Interviewer: The target is a bacterial head-tail adaptor protein: MKTAIRAGQLKHVGVIKEASYTITGQPGDYITLFSSRFGIDKEAVSKVDEENNTGNKKSLSLFARYNNKIQNGQALFIFGNLYKISELDNEGFENRRLNLTITQI

The starting nanobody, numbered sequentially like the target, is: QVQLVESGGGLVQAGGSLRLSCAASGSISNIDNMGWYRQAPGKQRELVAAINTGGSVLYADSVKGRFTISRDNAKNTVYLQMNSLKPGDTAVYYCNLFQLAPEGVDEYWGQGTQVTVSS

Modelled complex:
């Protein structure tokens, strides 16, 4: 059974960003695309922590309402830190709930 | 309370050029980036170009090498130089501004300016 998202579950604001370039073509800062709201997936966080204990990178599992503008490879600024979106899951392919794995940069 | 005023749109032949301008005014505090989006009839609004206060830029693949975004930080104004225009560039072009806010960003949009490229 799929879990519907209630508005109260999406407590955290994050800013979705894209990689950019300087005017000379060198890597630049990230460019803000939009902000959105996210919830923390407690059950998925436990599994990710177990698997990532050996990797020295911190990963979090989040969820949000489906939004086709949120894509793998973008950056997410949330909880005071910048993360890369490393995995996206359109739960059940239903365009309702989006599950995200983010890894600290 | 931020107003964005676009100018410079119009009708131009394929291969021609236009320069768009967008001036921001009002309660401006911590600008993150400004940019241009476009929307053709029946299509979703798409990013064209964006620039932040540090001068980093992002272009849609379809406009790279033809369009150049620039900004005047003192005037809170962004420009889009559009060269080698194609009929597929026909759209309403919207100026956009992101301003830093507690826990996120505030986003503002202009009213749009029509660009029409005839063959």
């Amino acid at each position: 059974m799929k879990t519907a998202i209630r508005a109260g579950q999406l407590k955290h604001v994050g800013v979705i960003k894209e990689a950019s370039y300087t005017i000379t073509g060198q890597p630049g800062d990230y460019i803000t695309l939009f902000s959105s709201r996210f919830g923390i997936d407690k059950e998925a966080v436990s599994k990710v922590d177990e698997e990532n204990n050996t990797g020295n990178k911190k990963s979090l599992s989040l969820f949000a309402r489906y939004n086709n503008k949120i894509q793998n490879g973008q950056a997410l600024f949330i909880f005071g830190n910048l993360y890369k979106i490393s995995e996206l899951d359109n739960e059940g392919f239903e365009n309702r709930r989006l599950n995200l794995t983010i890894t600290q940069i | 309370q931020v107003q964005l005023v676009e100018s410079g749109g119009g009708l131009v032949q394929a291969g021609g050029s236009l320069r768009l301008s967008c001036a921001a005014s009002g309660s401006i505090s911590n600008i993150d980036n400004m940019g241009w989006y476009r929307q053709a009839p029946g299509k979703q609004r798409e990013l064209v170009a964006a620039i932040n206060t540090g001068g980093s830029v992002l272009y849609a693949d379809s406009v790279k090498g033809r369009f150049t975004i620039s900004r005047d930080n003192a005037k809170n104004t962004v420009y889009l130089q559009m060269n080698s225009l194609k009929p597929g560039d026909t759209a309403v072009y919207y100026c956009n501004l992101f301003q830093l806010a507690p826990e996120g960003v505030d986003e503002y949009w202009g009213q749009g300016t029509q660009v029409t490229v005839s063959s």

Designer: All structures and binding effects here are model predictions, and experiments might show something different.

Interviewer: What happens with Val105 to Ile, in the binder's CDR3?

Designer: It is expected to hurt badly. Val105 rests against the target's Val15 and Thr32, but with Ile the complex has no reliable predicted arrangement. Why one extra carbon matters so much is unclear.

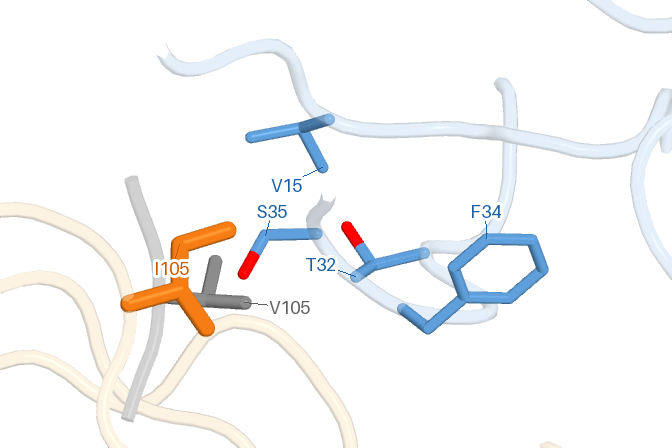
Val105 to Ile, overlaid on the earlier pose near target Val15, Thr32, Phe34 and Ser35, with the old side chain gray, the new orange and the target blue. The close-ups each come from a single predicted structure, whose polar contacts are dashed; a bond that most other predictions lack is treated as absent in the text.

Interviewer: And Glu103 to Tyr, in the same loop?

Designer: Computed binding hardly moves. Both side chains only graze the target's Val13, so the aromatic ring seems to find little to lie against.

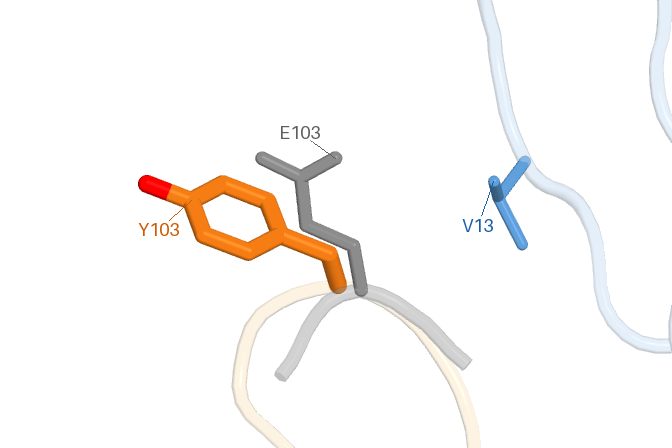
Glu103 to Tyr, beside target Val13.

Interviewer: What about Asp32 to Glu, in CDR1?

Designer: Predicted binding stays about level. The longer acid keeps the hydrogen bond to the target's Thr32 and adds a salt bridge to its Lys17. Exposed charge pairs compete with water, which may be why this earns nothing.

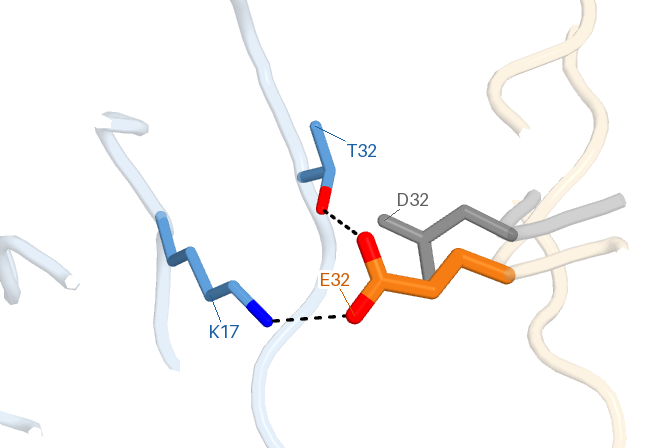
Asp32 to Glu, with target Lys17 and Thr32.

Interviewer: How does Glu103 to Ile fare?

Designer: It is expected to make little difference. Ile makes firmer contact with the target's Val13 than Glu does, but that hydrophobic pairing brings no evident benefit.

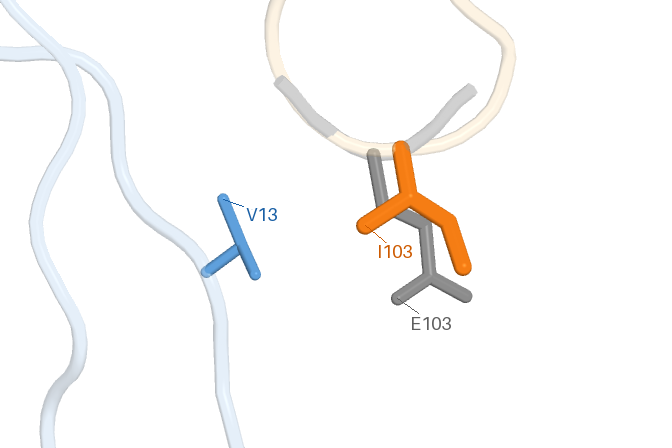
Glu103 to Ile, next to target Val13.

Interviewer: What does Asn33 to His do in CDR1?

Designer: Computed binding goes down sharply. Asn33 fits against the target's Ile31 and Thr32 and hydrogen-bonds to the Thr32 backbone. With the bulkier His, no dependable binding arrangement emerges.

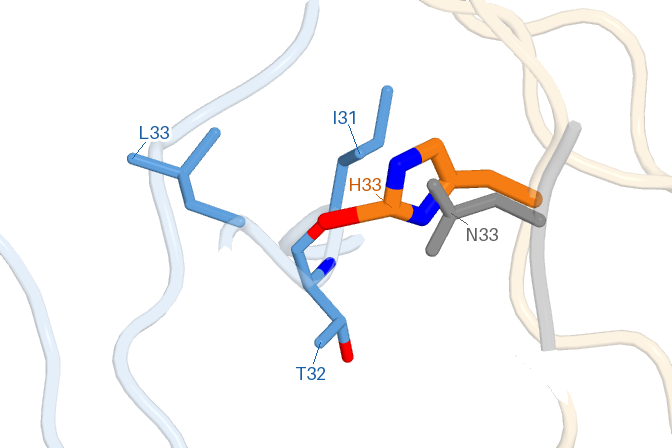
Asn33 to His, near target Ile31, Thr32 and Leu33.

Interviewer: And Asn33 to Leu?

Designer: That is also expected to hurt greatly. Leu is hydrophobic like the target's Ile31, yet Asn's contacts give way to an uncertain placement of the whole binder.

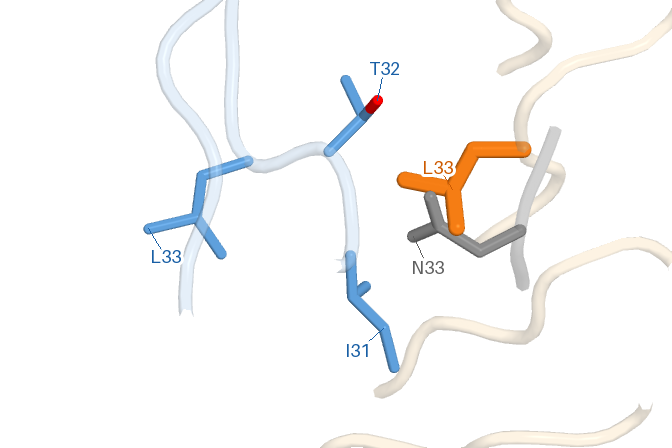
Asn33 to Leu, alongside target Ile31, Thr32 and Leu33.

Interviewer: What about Asn33 to Phe?

Designer: Again computed binding goes far down, with no trustworthy pose. His, Leu and Phe differ chemically but are all larger than Asn, suggesting limited room against the target's Ile31 and Thr32.

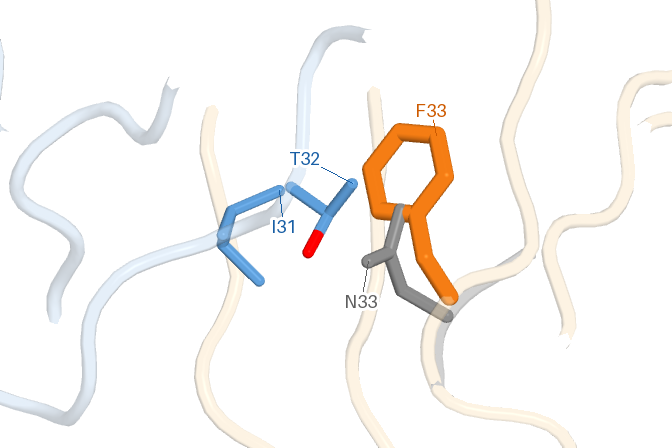
Asn33 to Phe, superimposed on the earlier pose at target Ile31 and Thr32.

Interviewer: Suppose a mutant combines Asp32 to Gly with Asn52 to Lys, in CDR2?

Designer: The pair is expected to hurt severely. Gly cannot make Asp32's side-chain hydrogen bond to the target's Thr32, and Lys puts a long, charged chain where Asn52 brushes the target's Asp29, Tyr30 and Ile31. The resulting pose is unreliable, and neither edit can be singled out.

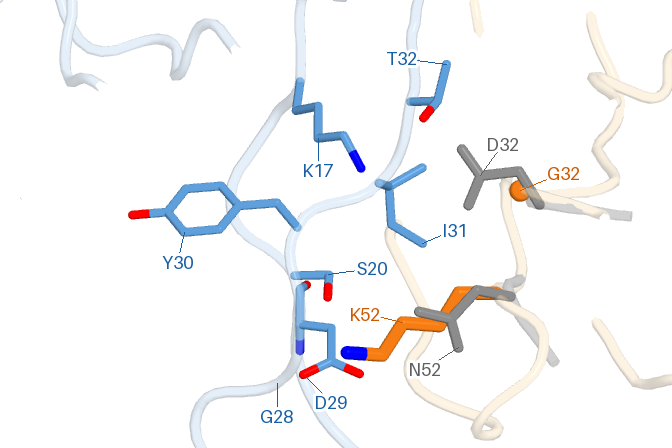
Asp32 to Gly and Asn52 to Lys, overlaid on the earlier pose near target Lys17 and Asp29 through Thr32.

Interviewer: What comes of Val105 to Gly?

Designer: Computed binding goes down. Gly gives up Val's contacts with the target's Val15 and Thr32 and only skims its Ser35. The binder's Phe98 also loses the target's Leu33, so a side chain at 105 may help support the loop.

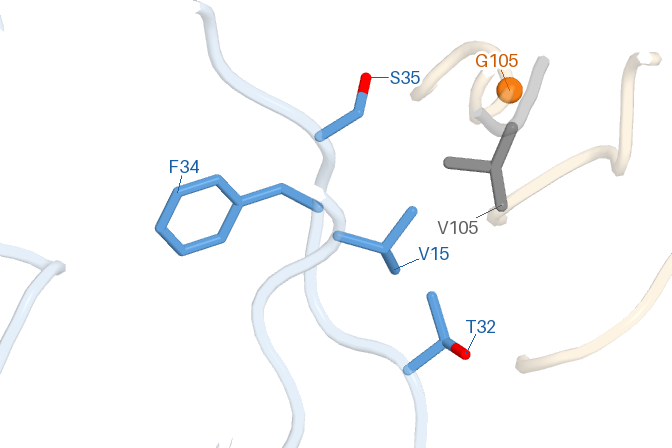
Val105 to Gly, with target Val15, Thr32, Phe34 and Ser35.

Interviewer: And Leu100 to Asp, also in CDR3?

Designer: This is expected to help, and the mutant becomes the current lead. Neither residue touches the target consistently, so contacts don't explain it. Asp may simply suit a water-facing loop position better.

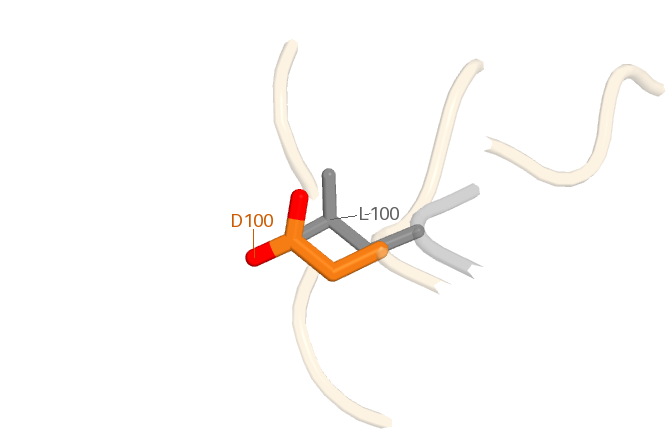
Leu100 to Asp, with no target residue near enough to draw.

Interviewer: On that lead, what do Asn33 to Pro and Val57 to Met, in CDR2, do together?

Designer: Computed binding goes up, and both edits join Asp100 in the current lead. Met57 keeps the backbone-to-backbone hydrogen bond with the target's Tyr21, and its longer hydrophobic side chain reaches Ile23 in a target loop. Compact Pro33 still sits against the target's Ile31 and Thr32, although the hydrogen bonds from binder positions 32 and 33 to Thr32 disappear. Those bonds therefore look dispensable here, but the credit cannot be divided between the edits.

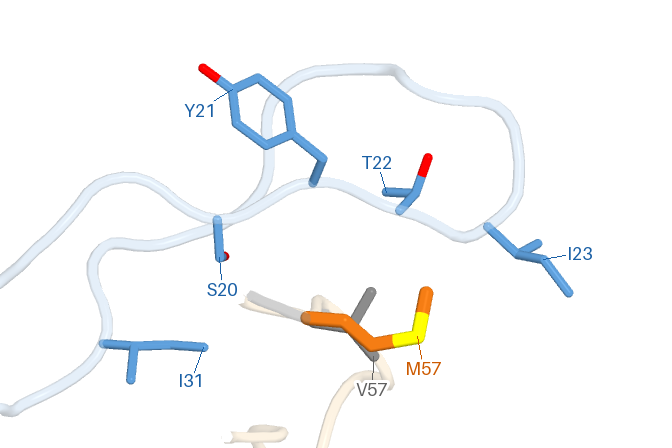
Val57 to Met, near target Ser20 through Ile23 and Ile31.

Interviewer: How about Met57 to Leu together with Val105 to Ile?

Designer: Predicted binding is essentially unchanged, so the current lead stays. Leu57 preserves both contacts, with the target's Tyr21 and Ile23. Ile105 keeps the target's Val15 and trades Thr32 for Ser35. The binder's Asn52 and Ser56 gain hydrogen bonds to the target's Asp29, and Ser56 meets its Gly28. Ile105 is tolerated in this combination, so its earlier effect seems to depend on the surrounding sequence.

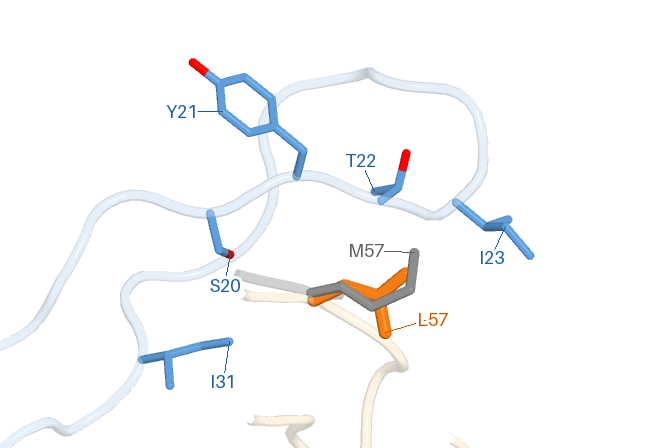
Met57 to Leu, with target Ser20 through Ile23 and Ile31.

Interviewer: What happens with Ser56 to Phe, in CDR2?

Designer: It is expected to hurt a great deal. Ser56 lightly touches several target residues, whereas Phe presses against the target's Thr22, Gly28 and Asp29, and the binder's Met57 gains Thr22 too. The added contact doesn't account for the loss, though a large ring may be ill-suited to this fairly polar patch.

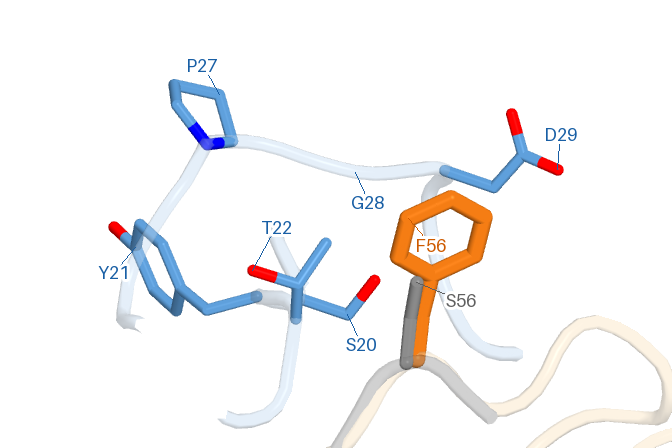
Ser56 to Phe, among target Ser20, Tyr21, Thr22, Pro27, Gly28 and Asp29.

Interviewer: And Ile51 to Trp with Asn52 to Gly, in that same loop?

Designer: Computed binding goes down steeply. Both positions stay in only faint contact with the target, around its Ile31. The binder's Thr53 and Ser56 gain hydrogen bonds to the target's Asp29, and Ser56 another to its Ser20, but Pro33 comes away from the target's Ile31 and Thr32. Losing that close fit may outweigh the new bonds, and either edit could be responsible.

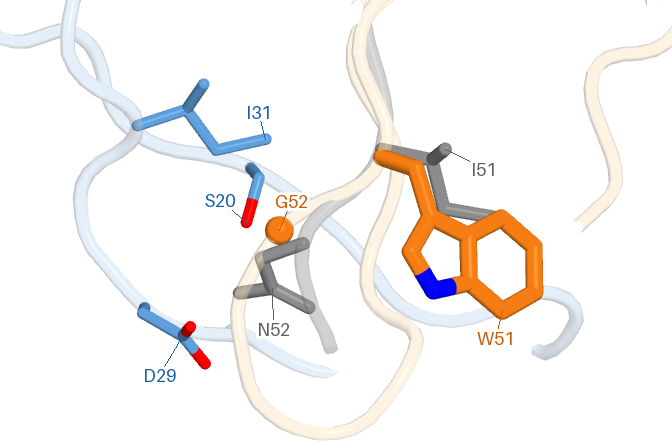
Ile51 to Trp and Asn52 to Gly, near target Ser20, Asp29 and Ile31.

Interviewer: What about Phe98 to Leu, in CDR3?

Designer: The edit is expected to help, and it is carried into the current lead. Leu keeps Phe's contacts with the target's Thr32 and Leu33 but drops Phe34, while the binder's Val105 leaves the target's Val15. In CDR2, Asn52 hydrogen-bonds to the target's Asp29, and Ser56 bonds to that residue's backbone and nestles against Gly28. The smaller side chain may let the binder settle better, although those CDR2 contacts also appear in the Leu57 and Ile105 mutant without a gain.

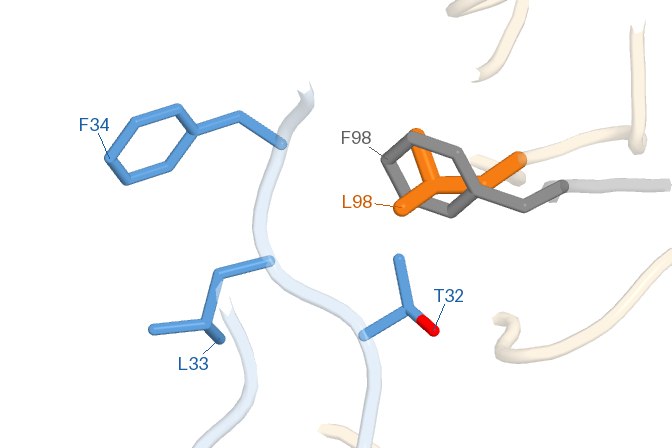
Phe98 to Leu, against target Thr32, Leu33 and Phe34.

Interviewer: How does Asn52 to Met do?

Designer: Computed binding goes down, and the current lead stands. Met exchanges the hydrogen bond to the target's Asp29 for hydrophobic contact with its Ile31. The binder's Ser56 loses the target's Gly28, while Val105 picks up its Thr32. A short polar amide seems the better partner beside that acid.

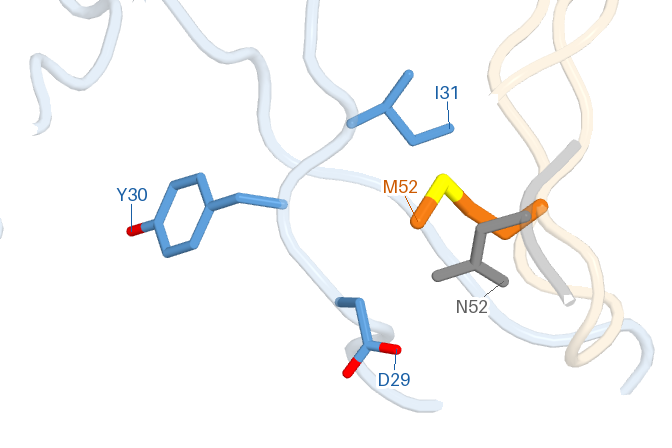
Asn52 to Met, beside target Asp29, Tyr30 and Ile31.

Interviewer: Which design comes out best overall?

Designer: The one carrying Asn33 to Pro, Val57 to Met, Phe98 to Leu and Leu100 to Asp. Its computed binding is far above the starting nanobody's, with moderate confidence in the interface. Its sequence is: QVQLVESGGGLVQAGGSLRLSCAASGSISNIDPMGWYRQAPGKQRELVAAINTGGSMLYADSVKGRFTISRDNAKNTVYLQMNSLKPGDTAVYYCNLLQDAPEGVDEYWGQGTQVTVSS

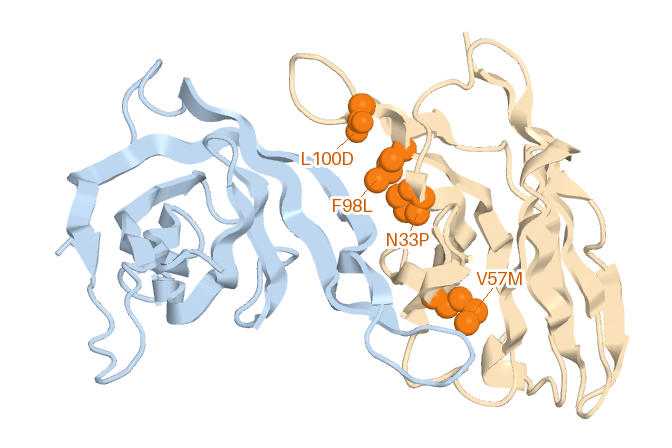
The whole final complex, with the target pale blue, the binder pale orange and the changed side chains as orange spheres.

Interviewer: So what does this target want from a binder?

Designer: The predictions favor a close fit along the target's strand residues from Gly28 to Ser35. Binder position 33 suits a compact residue against the target's Ile31 and Thr32, and 98 prefers Leu to Phe against its Thr32 and Leu33. Small polar residues, Asn52 and Ser56, supply hydrogen bonds to the target's Asp29. At 57, Met or Leu reaches the target's Ile23 while the backbone pairs with its Tyr21. The binder's Leu58, which is never varied, lies against the target's Glu18.

In CDR3, Asp is favored over Leu at 100, away from the target. Val105 ends up against the target's Phe34 and Ser35, with a backbone hydrogen bond to Ser35. Glu103 ends in a salt bridge with the target's Arg37, though replacing it in the starting design matters little.

The predictions argue against bulky residues at binder positions 33 and 56, Met at 52 and Gly at 105, and they call for caution with Ile at 105. Extra contacts alone do not reliably raise computed binding on this surface.